Interviewer: The target is a YlbF family regulator from unclassified Sphingobacteriales.

Target sequence: MVLEEISELMEECNSKRQILKDYRESLQGSQKGLLKFASQNLPKDDLSDLEHFQNQFHIQLINIHDLRHDYKAYQQRLKVESQLHGGISDETLQKQKELQSQYDVLEDIIKGLNKNFAEFLQKPV

Starting nanobody: QVQLVESGGGLVQAGGSLRLACIASGRTFFLKTTAWFRQAPGKEREFVAAINLGSGSTYYGESVKGRFTISRDNAKNTVYLQMNRLKPEDTAVYFCAAALDFITGPFRPSDFSFWGQGTQVTVSS

Designer: All structures and effects of mutations here are computed predictions, not measurements.

Interviewer: Numbering each chain sequentially, how does F to E at binder position 30 affect affinity?

Designer: Predicted affinity falls sharply. In CDR1, F30 packs against the target's S30, G33, F117 and L121, and the mutant has no reliable pose. This largely nonpolar patch probably resists burying a charge.

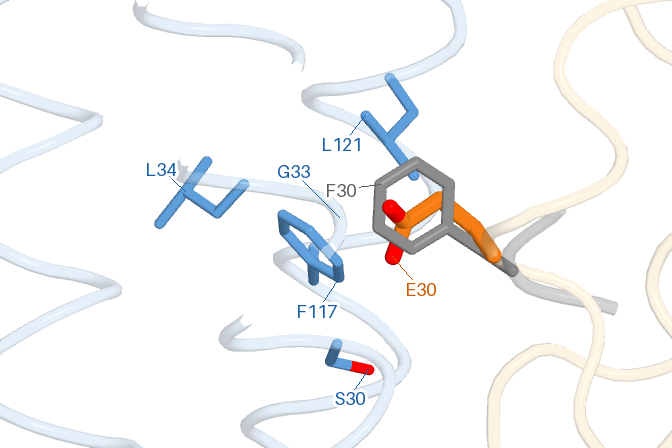
F to E at position 30 near target S30, G33, F117 and L121, with the old side chain gray, the new orange and target residues blue. Throughout, dashed lines are the polar contacts of just the one model drawn; a bond that most other predictions lack is treated as absent in the text.

Interviewer: Is T to Y at position 104 positive, negative or null?

Designer: Strongly negative, by prediction. This CDR3 threonine has no stable target contact, yet tyrosine leaves the binding mode uncertain. The contacts don't explain it, though bulk may matter.

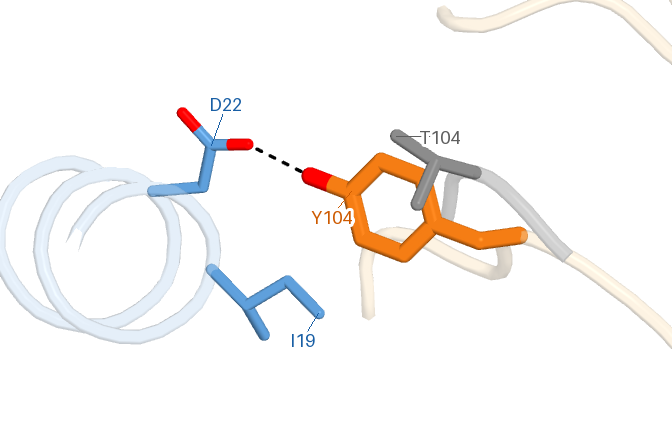
T to Y at position 104, with target I19 and D22.

Interviewer: Would the binder hold more firmly with F to I at position 30, K to R at 32, D to N at 101 and F to L at 114?

Designer: No, far less firmly, as modelled. Besides F30's patch, this involves K32's packing on target S26, D101's hydrogen bond to target N114, and F114's packing on target A118 and Q122. No dependable pose remains, and no single mutation can be blamed.

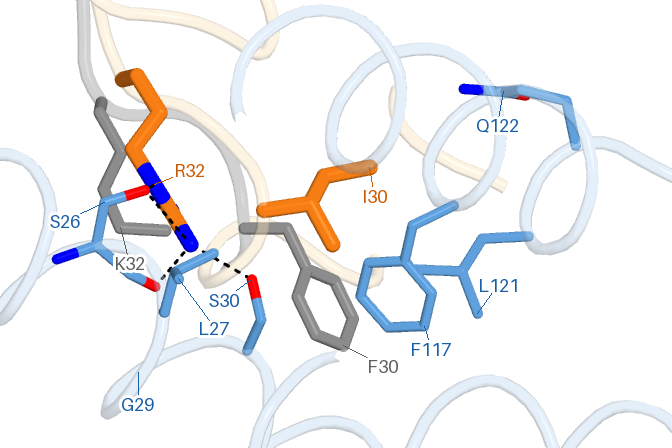
F to I at position 30 and K to R at 32, with target S26, S30, F117 and L121.

Interviewer: With R to Y at position 27, is the complex more or less stable?

Designer: More stable, in the prediction. Arginine packs on target F37 and L121 and hydrogen-bonds to the backbone of L121 and K123. Tyrosine keeps only the packing, so a ring seems to suit those hydrophobic neighbours better. This becomes the parent sequence.

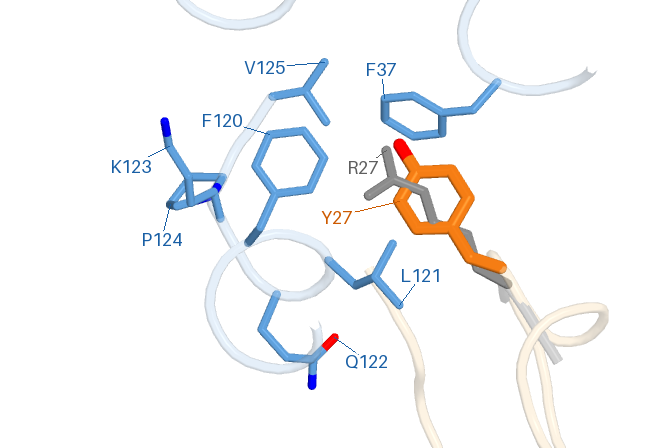
R to Y at position 27, with target F37, L121 and K123.

Interviewer: What does K to Y at position 32 do to affinity?

Designer: Expected affinity drops steeply. The parent's lysine rests on target S26 and hydrogen-bonds to S30, while the mutant has no trustworthy pose. A rigid ring may be unable to replace that flexible reach.

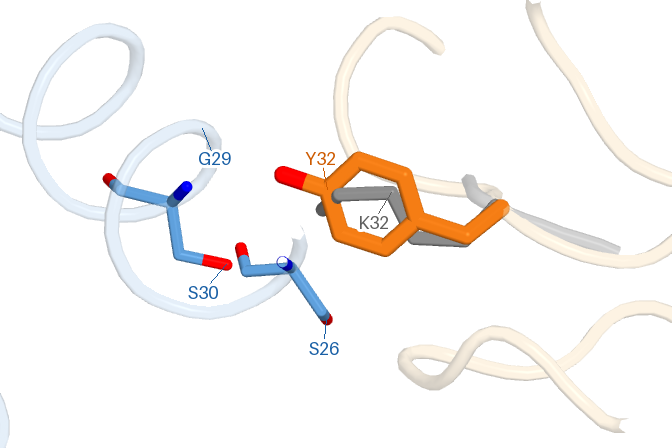
K to Y at position 32, laid onto the parent's pose, with target S26, G29 and S30.

Interviewer: How do you rate S to P at position 113?

Designer: Negative, most likely. Serine grazes target A118 and proline packs against it, but binder Q1 loses a hydrogen bond to the backbone of target Q122. Proline's constrained backbone may shift its surroundings.

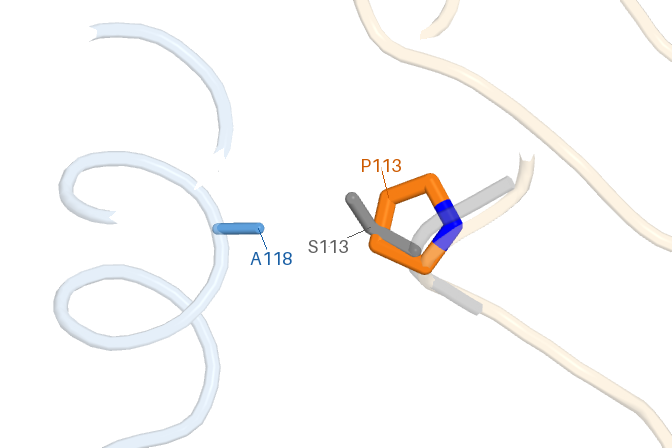
S to P at position 113, with target A118.

Interviewer: Would F to N at position 114 tighten the hold?

Designer: No, the predicted hold is much weaker. The binder's ring covers target A118 and Q122, and with asparagine there is no convincing pose. A small polar group probably cannot supply that packing.

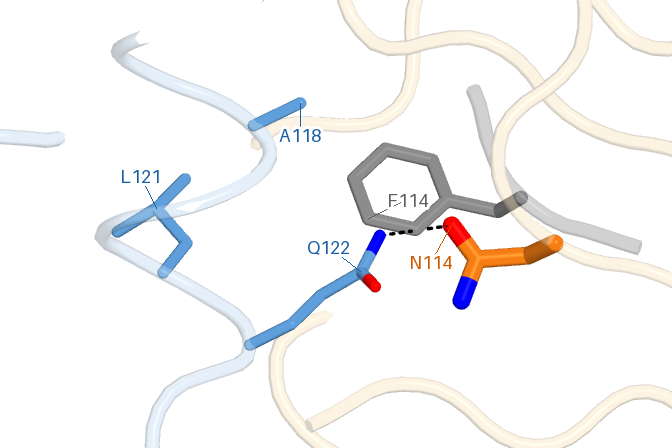
F to N at position 114, with target A118, L121 and Q122.

Interviewer: How stable is the complex with T to S at position 28, S to D at 55, T to S at 104 and S to D at 110?

Designer: More stable, as computed. Positions 28, 55 and 110 make no lasting contact before or after, and 104 still only brushes target D22. Elsewhere, binder F29 gains packing on target K36, a backbone hydrogen bond to target S26 passes from binder L100 to F102, and L100 leaves target L121. No mutation earns individual credit, and all four enter the parent sequence.

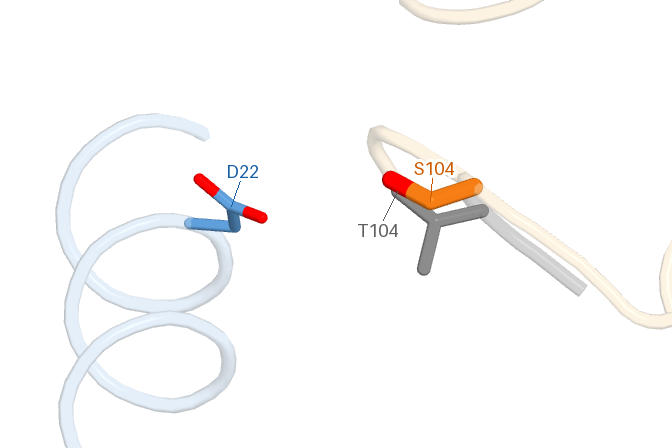
T to S at position 104, with target D22.

Interviewer: What is the effect of D to G at position 101?

Designer: A large predicted loss of affinity. Aspartate packs on target Y23 and hydrogen-bonds to N114, whereas glycine merely skims S26. The backbone bond to S26 also returns from binder F102 to L100. This site apparently needs a side chain.

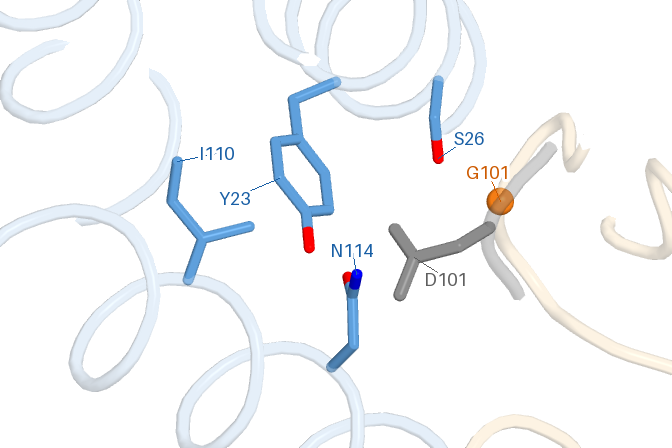
D to G at position 101, with target Y23, S26, I110 and N114.

Interviewer: Positive, negative or null for F to L at position 29?

Designer: Negative, the prediction says. Phenylalanine lies against target G33 and K36, but leucine keeps only G33. The broader ring presumably reaches the lysine's hydrocarbon stem more easily.

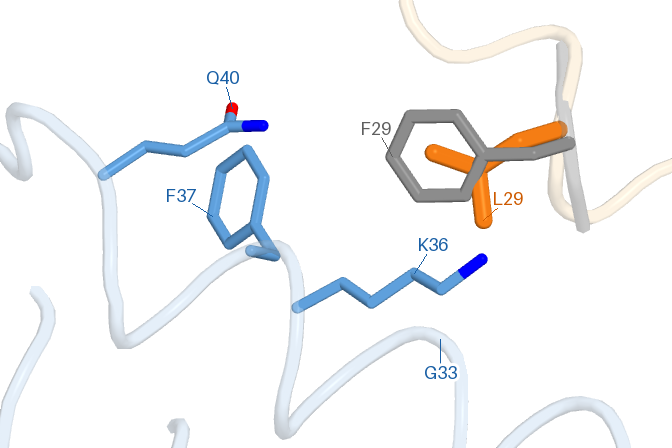
F to L at position 29, with target G33 and K36.

Interviewer: Would Y back to R at position 27 give a firmer grip?

Designer: No, a far looser one is expected. Tyrosine here packs on target F37. Arginine does too, adding packing and a backbone hydrogen bond at L121, which binder L100 also regains. However, binder F29 loses target K36 and binder F30 loses target F37. Tyrosine may help seat the neighbouring CDR1 rings.

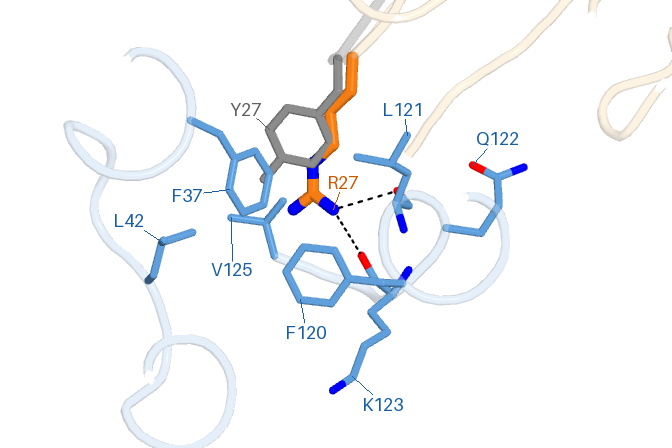
Y to R at position 27, with target F37 and L121.

Interviewer: Is the complex more or less stable with Y to N at position 27, F to L at 29, F to W at 30 and F to Y at 114?

Designer: Much less stable, as modelled. N27 trades packing on target F37 for a hydrogen bond to L121's backbone, and L29 loses steady contact. W30 keeps the same partners, while Y114 adds a hydrogen bond to the backbone of target A118. Losing two rings may outweigh that, but the effects cannot be separated.

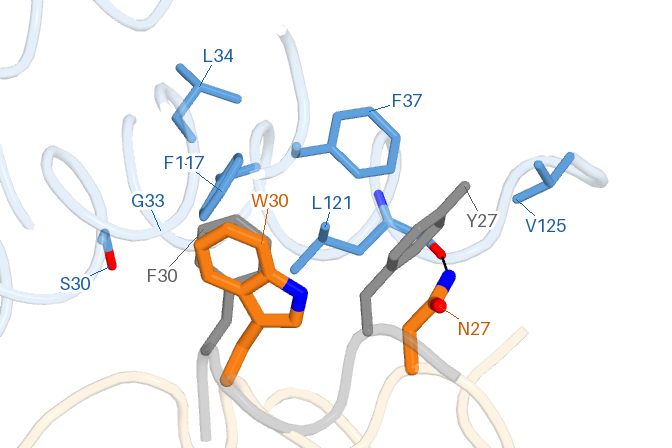
F to W at position 30 and Y to N at 27, with target L34, F37, F117 and L121.

Interviewer: How does affinity respond to D to L at position 101?

Designer: Predicted affinity increases. Leucine keeps target Y23, replaces the hydrogen bond to N114 with packing, and reaches I110. Binder F102 also gains packing on target D22. Since glycine does poorly, nonpolar filling is the likelier benefit than charge removal alone. This is the new parent sequence.

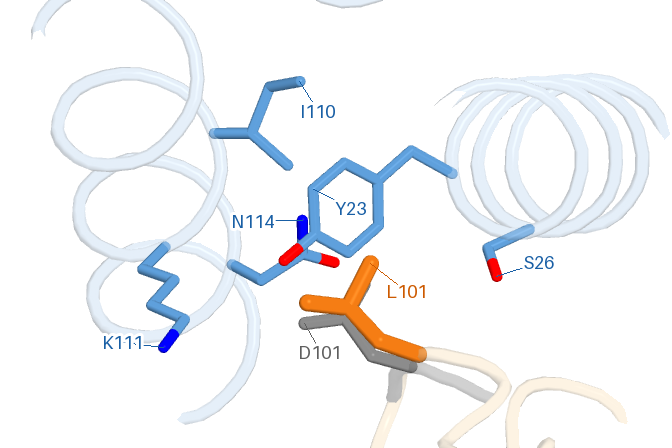
D to L at position 101, with target Y23, I110 and N114.

Interviewer: How would you rate L to N at position 101, F to T at 102, R to M at 108 and S to R at 113 together?

Designer: Strongly negative, most likely. The mutant gives up L101's packing and the F102 ring that spans target D22, E25 and S26, and has no credible pose. Removing R108's like charge near target K111 doesn't rescue it, and the part played by 113, beside target A118, is unknown.

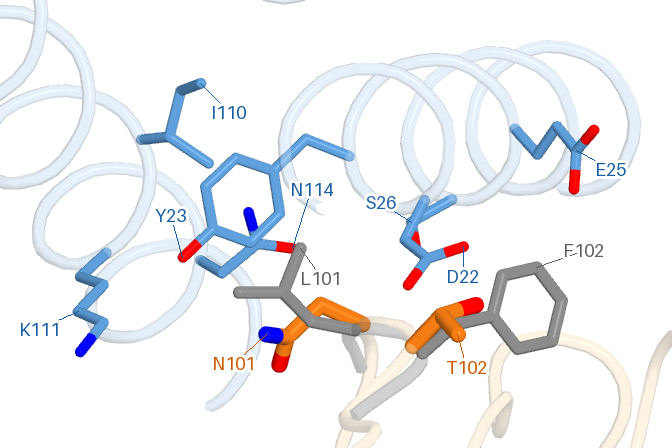
L to N at position 101 and F to T at 102, laid onto the parent's pose, with target D22, Y23, S26 and I110.

Interviewer: Would it hold tighter with Y to F at position 27, L to F at 101, F to R at 102 and S to G at 104?

Designer: No, far more weakly, by prediction. Three packing residues change, and S104, which now hydrogen-bonds to target D22, loses its hydroxyl. Arginine might seem suited to the target's acidic D22 and E25, but no clear pose emerges, and the cause stays unresolved.

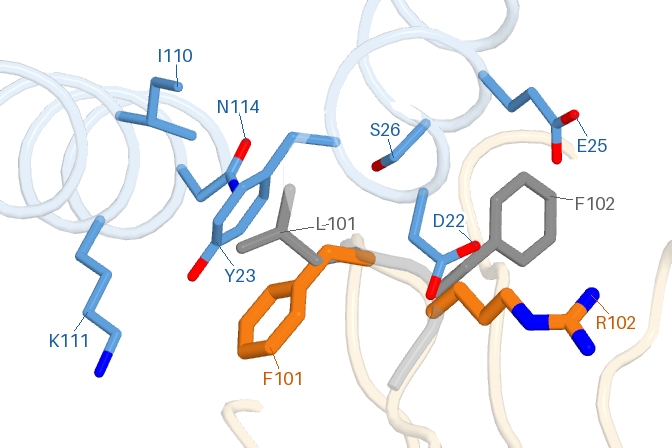
L to F at position 101 and F to R at 102, with target D22, Y23, E25 and I110.

Interviewer: What happens to stability with S to F at position 104?

Designer: The computed complex is less stable. Serine's hydrogen bond to target D22 gives way to a glancing contact, and binder F102 stops packing on D22. As with tyrosine earlier, a large ring seems to fit poorly.

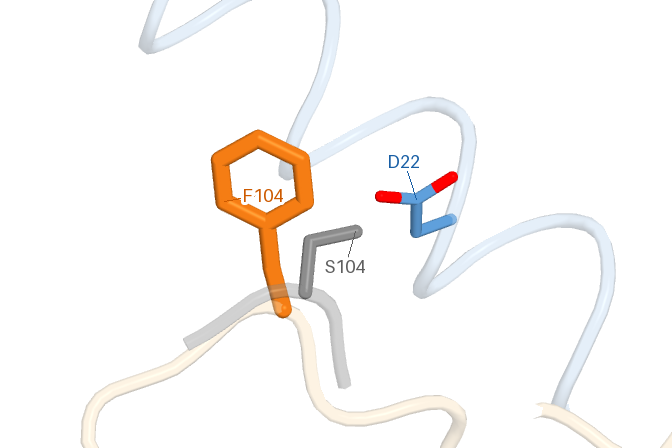
S to F at position 104, with target D22.

Interviewer: Which design is best overall, and what does this target want?

Designer: The best carries Y27, S28, D55, L101, S104 and D110. It is predicted to bind far better than the start, with a confidently modelled interface.

Final sequence: QVQLVESGGGLVQAGGSLRLACIASGYSFFLKTTAWFRQAPGKEREFVAAINLGDGSTYYGESVKGRFTISRDNAKNTVYLQMNRLKPEDTAVYFCAAALLFISGPFRPDDFSFWGQGTQVTVSS

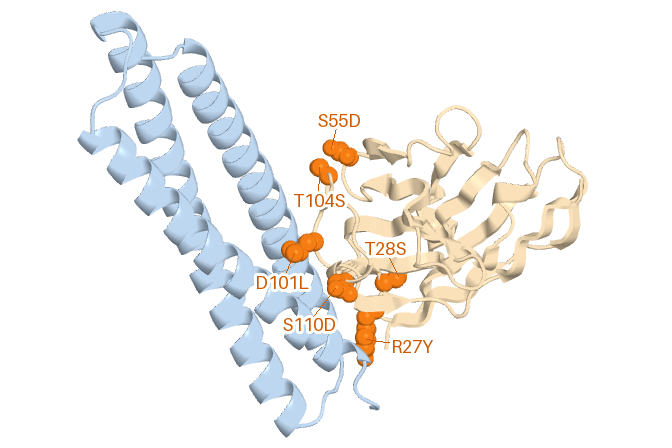
The final complex, with the target pale blue, the binder pale orange and side chains that differ from the start as orange spheres.

The predictions favor aromatic packing from CDR1 on the target's helices: Y27 against F37 and L121, F29 against G33, and F30 against the patch including L34, F37 and F117. Binder K32 adds a hydrogen bond to target S30.

In CDR3, they favor leucine at 101 against target Y23, I110 and N114, a ring at 114 over target A118 and Q122, and a small polar residue at 104 beside target D22. Binder L100 and F102 also pack and binder D111 forms a salt bridge with target K111, though none is tested alone.

They disfavor charge at 27 or 30, smaller replacements for the rings at 29 and 114, glycine at 101, proline at 113, and rings at 32 or 104.